Interviewer: The target is thiamine biosynthesis protein ThiS from Gemmatimonadaceae: MSHADIRVFVNERGVSVPAGSTALAAVRALFPEDADGIEAGRLRLTDSRGLPTAADTPVSGGAIFRVVTARERLEDASA

The starting antibody Fv, numbered sequentially along its heavy (H:) and light (L:) chains, is: VH: QVQLVQSGAEVKKPGSSVKVSCKASGGSFSDFFAHWVRQAPGQGLEWIGRIVPLIDDTNYNQKFKGRATITADKSTSTAYMELSSLRSEDTAVYYCARDGDYGPASFAYWGQGTLVTVSS VL: QIQLTQSPSSLSASVGDRVTITCSASSSEGDLYWYQQKPGKAPKAWIYYEDKLESGVPSRFSGSGSGTDYTLTISSLQPEDFATYYCQQQLDDARTFGGGTKVEIK

This is the structural model for those sequences.
Amino acid sequence: MSHADIRVFVNERGVSVPAGSTALAAVRALFPEDADGIEAGRLRLTDSRGLPTAADTPVSGGAIFRVVTARERLEDASA
Amino acid sequence: QVQLVQSGAEVKKPGSSVKVSCKASGGSFSDFFAHWVRQAPGQGLEWIGRIVPLIDDTNYNQKFKGRATITADKSTSTAYMELSSLRSEDTAVYYCARDGDYGPASFAYWGQGTLVTVSS
Amino acid sequence: QIQLTQSPSSLSASVGDRVTITCSASSSEGDLYWYQQKPGKAPKAWIYYEDKLESGVPSRFSGSGSGTDYTLTISSLQPEDFATYYCQQQLDDARTFGGGTKVEIK
């Protein structure tokens, strides 16, 4: 492990990423399909309190991120 | 394979405290969060709180804030939950749990449960 | 605060029946999960992200969700499906559980 790496959490699983990495890079390191989903707009990032987090947010050590379903439009009965 | 092993059943008097342990094996302890959930006899599941052992960060269900204390010892891969000022309604099976290794955030791993009985 | 209301609290059904359990959430922002629990055992993760089955869960199980209303359906009830089912919503650190639905043999 490089001393330049920092440890962050995505969906309660730890991952080491280089200093200067984005939240999206951390997701991709653990869950590449989820990272694709975020880029496609099917999934979104939040912090530990459920507040929106931009995918390009630089990470700091100990940061906690969650990948959740994007807020979809409510389905009509006929949808 | 991840395994969570909890301490044994306890009988306690009202007003006392209990401390339950949860020892993890088969995975990196500090890569995961440890959660505590309880279930009173014949009742549903109730989340108590969690700890992030790597950074010693806790978050509690507001109902238990002030009475519950969750700690971790990384050197022994063990999480603890202490509940103080016990009352009869705290009688429950107490579980530790964590998310699975795969992306979805569901509790895939549970301890066997620890029965805590609070009786006068 | 997220709150989940499950209904019914219990139901009796026969092998082969179609069973539907509902879970109503106070917030539509969180993701919804289902657990199966048998007496004396810890819960098992069953359905994640509203409608995706955990590994090993039989295809007779399905989940759905719209807005704040979610269902778990068993298309043809089997003897091993008699259990209590809990919904759980996650948006943040907290894990909010529904009150559970006990599925009993008629």

Designer: Every structure and outcome here is computed rather than measured, with each effect judged at a predicted interface.

Interviewer: In what direction, if any, would L:L91->Y move binding to the target?

Designer: No direction; predicted binding stays about where it is. The leucine in CDR-L3 rests against target G50, and so does the tyrosine, so the larger ring seems to find nothing extra. Elsewhere, H:H35 loses its close fit against target E12. The starting design remains the parent sequence.

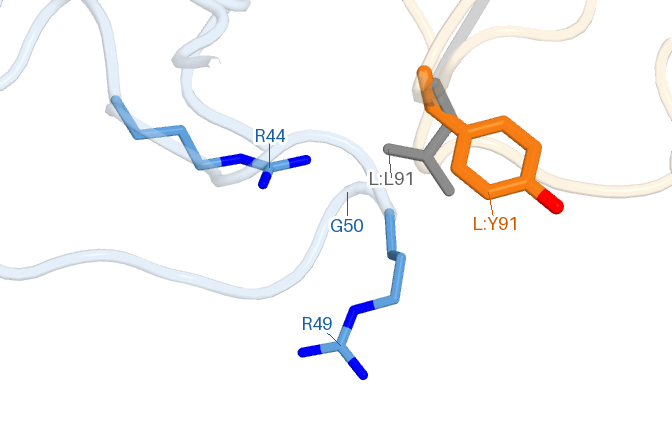
L:L91->Y, with the old side chain in gray, the new one in orange, and target R44, R49 and G50 in blue. The close-ups each come from a single predicted structure, whose polar contacts are dashed; the text counts only contacts that most of the models share.

Interviewer: Suppose I say that H:D31->E together with L:Y49->N would impair recognition. True?

Designer: True, recognition is predicted to suffer. In CDR-H1, H:D31 forms a salt bridge with target R7 and a backbone-to-backbone hydrogen bond with target G14. The longer glutamate lies against R7 and keeps the bridge, but loses the G14 bond. In CDR-L2, L:Y49 grazes target N11, V67 and T69, whereas asparagine has no lasting contact.

The pose also shifts. L:E29 gains a salt bridge to target R71 and L:D93 settles against target S48, but H:G103 loses its bond to target N11, and packing is lost at target E12 and V68. Neither edit can be blamed alone, and both are dropped.

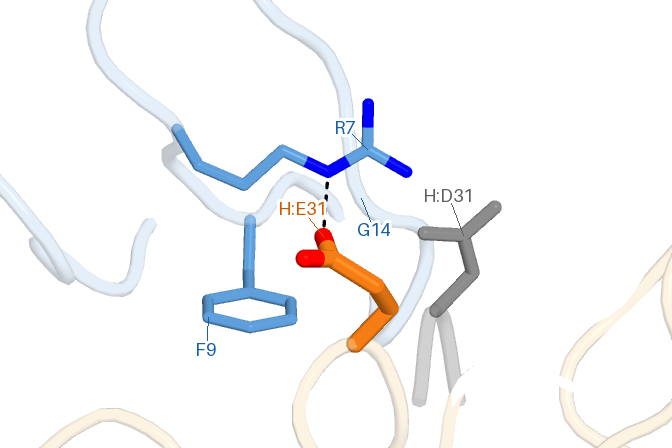
H:D31->E beside target R7, F9 and G14.

Interviewer: What's the binding outcome of L:D92->G?

Designer: A predicted improvement. The CDR-L3 aspartate leans on target R49 without forming a salt bridge. Glycine gives that up and makes a backbone hydrogen bond to target R66, while neighbouring L:D93 gains packing against target S48. Removing the side chain plausibly lets the loop sit more snugly. This variant becomes the parent sequence.

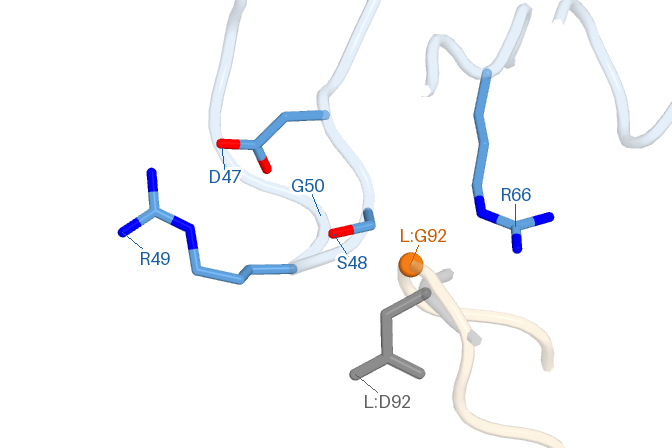
L:D92->G with target D47, S48, R49, G50 and R66.

Interviewer: Which way, if any, would H:F107->L move binding?

Designer: Neither way, in the prediction. This CDR-H3 position has no persistent target contact as phenylalanine or leucine, which may be why a smaller hydrophobic side chain is tolerated. The edit is not kept.

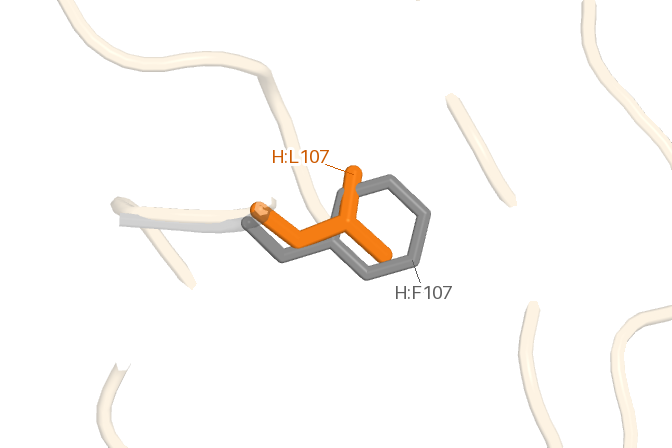
H:F107->L, with no target residue near enough to be drawn.

Interviewer: H:S30->G combined with L:G92->R would impair recognition. Is that true?

Designer: True, and the predicted loss is large. Heavy position 30 only brushes target F9, whether serine or glycine. The new arginine keeps the backbone bond to target R66 and presses against target R49, G50 and R66. Meanwhile, H:H35 and L:D31 lose their packing against target E12 and V68 respectively, and H:G103 loses its bond to target N11.

A bulky positive side chain between target arginines could well unsettle the interface, although this step doesn't separate the edits. The parent sequence stands.

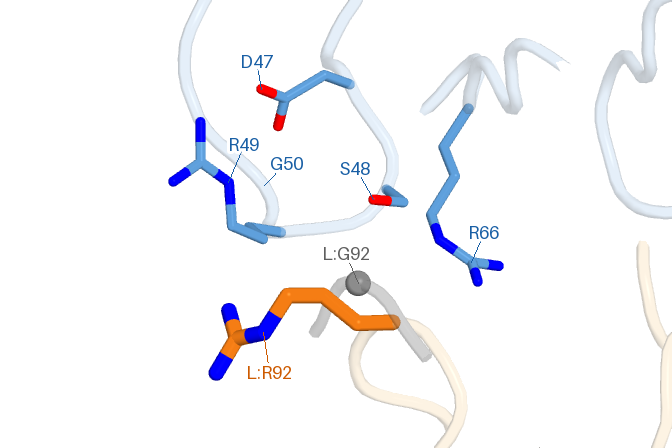
L:G92->R among target D47, S48, R49, G50 and R66.

Interviewer: What happens to binding with H:L54->V and L:D31->S?

Designer: A large predicted reduction. In CDR-H2, H:L54 covers target R7 and F9, while the shorter valine reaches only F9. In CDR-L1, L:D31 fits against target V68 and T69 and hydrogen-bonds to T69, including its backbone. Serine preserves the bonding and the V68 contact but loses the packing against T69.

Nearby, H:I55 leaves target G62, L:Y49 moves from target T69 to target L43, and L:E50 picks up T69. Shortening side chains on both patches probably loosens the fit, but each edit's share is unknown. Neither is carried forward.

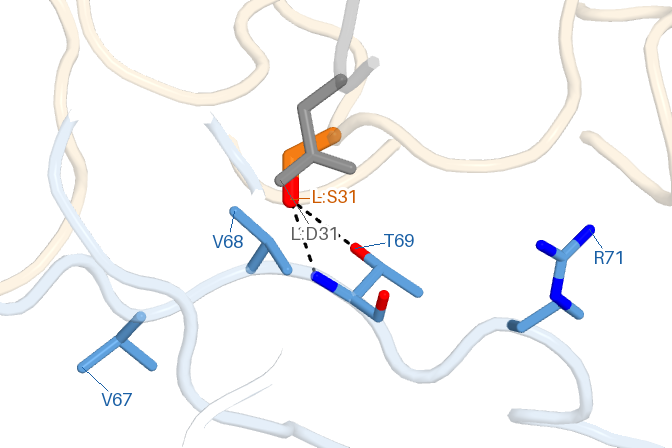
L:D31->S next to target V67, V68, T69 and R71.

Interviewer: Would L:G30->D move binding up, down or not at all?

Designer: It is expected to stay put. The CDR-L1 glycine skims target R71. Aspartate makes a backbone hydrogen bond to that residue, forms a salt bridge with target R44 and touches target V68. These look favorable, so the contacts don't explain the flat result. The parent sequence keeps glycine.

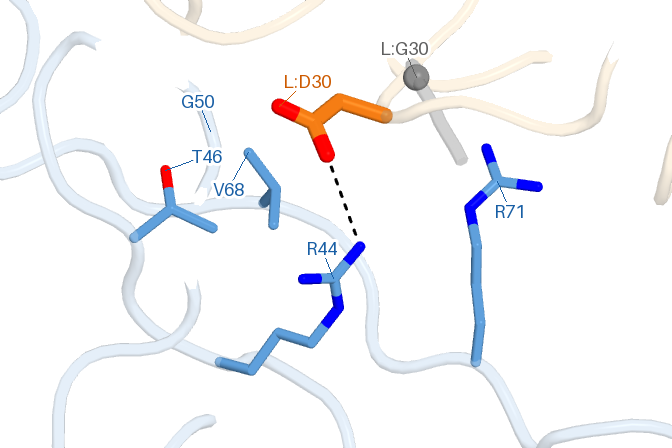
L:G30->D with target R44, T46, G50, V68 and R71.

Interviewer: Take the claim that H:D99->V plus L:A94->V would impair recognition. True?

Designer: Not true; recognition is predicted to improve. H:D99 in CDR-H3 sits against target E12, putting negative charges close together. Valine is uncharged and nestles against both E12 and target R13. The loop's backbone bonds also rearrange: H:G100, H:Y102 and H:G103 now bond to R13, replacing the links from H:D101 to R13 and from H:G103 to target N11. L:D93 no longer brings its own negative charge near E12.

Light position 94 has no regular target contact before or after. Relief of repulsion at E12 is therefore the likelier explanation, but an indirect contribution from L:V94 can't be excluded. Both edits enter the parent sequence.

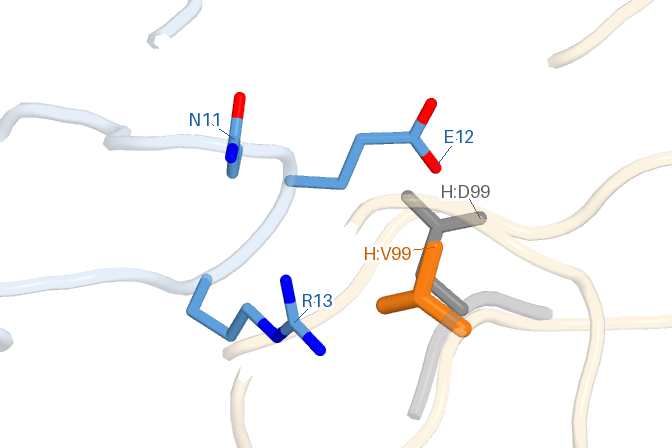
H:D99->V beside target N11, E12 and R13.

Interviewer: What's the outcome for binding of H:F32->H?

Designer: No meaningful shift is predicted. The CDR-H1 phenylalanine lies against target R13, while histidine makes only glancing contact with target E12 and R13. That packing seems dispensable, perhaps because CDR-H3 already holds R13. Phenylalanine stays.

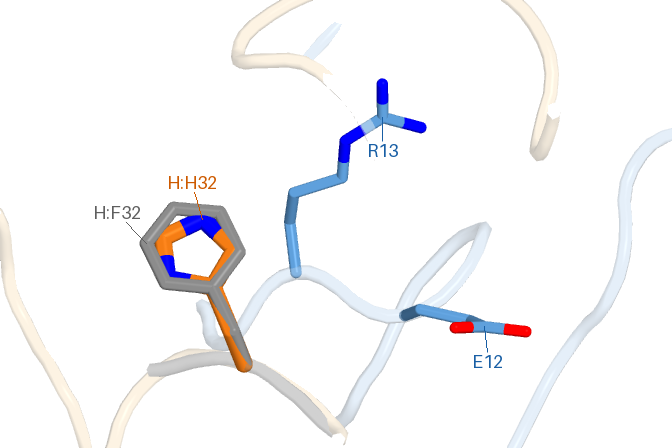
H:F32->H near target E12 and R13.

Interviewer: On the current parent sequence, in what direction would L:L91->Y move binding, if any?

Designer: No direction; modelled binding holds level. Leucine now only grazes target G50, and tyrosine makes fuller contact with it. A glycine offers little surface to bury, which may limit the benefit. The edit is left out.

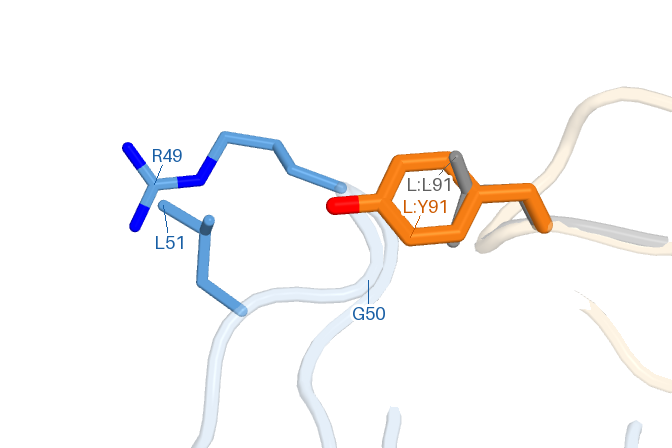
L:L91->Y with target R49, G50 and L51.

Interviewer: L:E50->T would impair recognition. True or not?

Designer: Not true; predicted recognition stays steady. The CDR-L2 glutamate forms a salt bridge with target R71, and threonine has no stable target contact. However, L:E29 comes to rest against R71, which may compensate, or the bridge may simply be worth little. The parent sequence is unchanged.

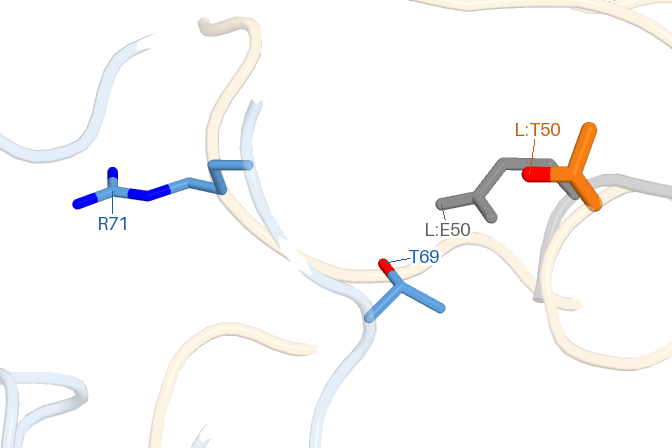
L:E50->T alongside target T69 and R71.

Interviewer: How does binding fare with H:I55->T?

Designer: There is no real computed change. The CDR-H2 isoleucine contacts target F9 and G62, whereas the smaller, more polar threonine only just reaches G62. Other heavy-chain residues surround F9 and probably cover it well enough. Isoleucine is retained.

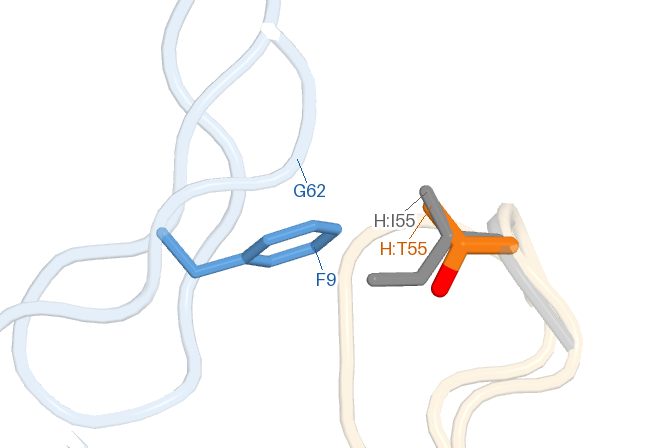
H:I55->T near target F9 and G62.

Interviewer: Which way, if any, would H:A34->M with L:L91->Y shift binding?

Designer: Neither way, as modelled. Heavy position 34 in CDR-H1 makes no sustained target contact as alanine or methionine, though adjacent H:F33 gains a backbone-to-backbone hydrogen bond with target E12. Tyrosine again firms up leucine's faint contact with target G50. These additions bring no evident advantage, and neither edit is kept.

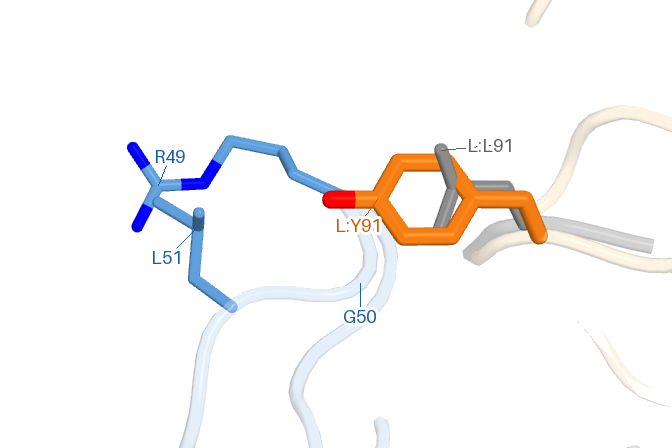
L:L91->Y, from the step pairing it with H:A34->M, beside target R49, G50 and L51.

Interviewer: Is it true that L:E50->T and L:L91->Y together would impair recognition?

Designer: Not true; recognition is expected to hold steady. The salt bridge to target R71 disappears and the contact with target G50 grows closer, as with each edit separately. Since each is also neutral alone, there is no sign of a gain masking a loss. The parent sequence stays as it is.

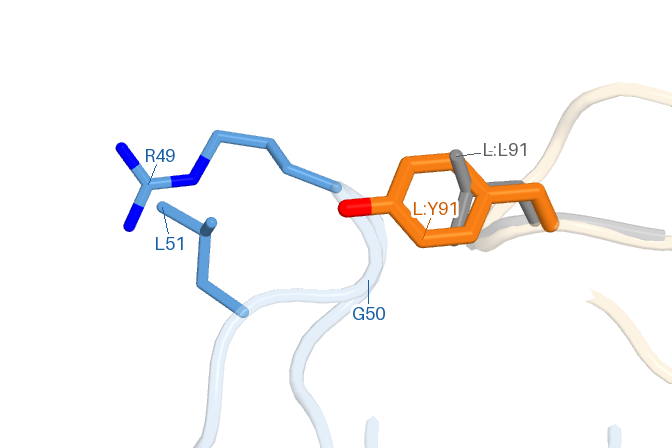
L:L91->Y, from the step pairing it with L:E50->T, beside target R49, G50 and L51.

Interviewer: What's the binding outcome of L:Q90->D?

Designer: A predicted reduction. The neutral CDR-L3 glutamine lightly touches target E12 and R66. Aspartate gains a salt bridge to R66 but brings its negative charge close to E12. Elsewhere, L:E29 gains a bridge to target R44, and L:Y49 loses its packing against target T69. The repulsion and lost packing probably outweigh the new bridges, and the edit is dropped.

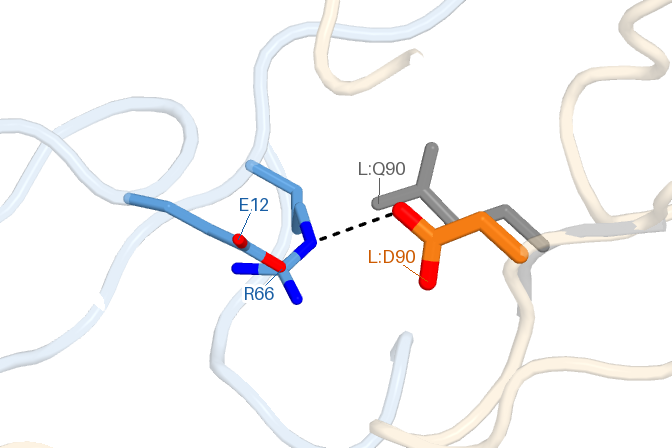
L:Q90->D with target E12 and R66.

Interviewer: Which design comes out best overall?

Designer: The one carrying L:D92->G, H:D99->V and L:A94->V. Its predicted binding is far better than the starting design's, and its interface is modelled with confidence. Its sequence is: VH: QVQLVQSGAEVKKPGSSVKVSCKASGGSFSDFFAHWVRQAPGQGLEWIGRIVPLIDDTNYNQKFKGRATITADKSTSTAYMELSSLRSEDTAVYYCARVGDYGPASFAYWGQGTLVTVSS VL: QIQLTQSPSSLSASVGDRVTITCSASSSEGDLYWYQQKPGKAPKAWIYYEDKLESGVPSRFSGSGSGTDYTLTISSLQPEDFATYYCQQQLGDVRTFGGGTKVEIK

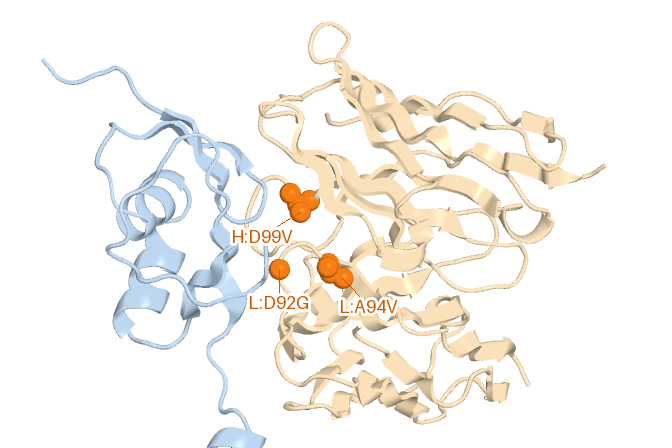
The whole final complex, with the target in pale blue, the binder in pale orange and the side chains that differ from the start as orange spheres.

Interviewer: So what does this target want from a binder?

Designer: On the heavy chain, the predictions favor hydrophobic cover for target F9 from H:F33, H:V52 and H:L54, with the short acid H:D31 pairing with target R7. Target E12 is met by a hydrogen bond from H:H35, a positive charge from L:R95 and an uncharged neighbour in H:V99, while the CDR-H3 backbone holds target R13.

On the light chain, they favor glycine at 92, whose backbone joins the acidic L:D93 in holding target R66, and aspartate at 31 against target V68 and T69, supported by the aromatic L:Y49. Heavy positions 32, 34, 55 and 107 and light positions 30, 50 and 91 tolerate the replacements tried, without gain.

The predictions argue against acids near target E12, despite the many arginines around the site. Less certainly, because those edits come in pairs, they disfavor a bulky positive residue at light 92, a longer acid at heavy 31, and smaller side chains at heavy 54 and light 31 and 49. An added salt bridge is not enough to improve predicted binding, so each new charge needs weighing against all its neighbours.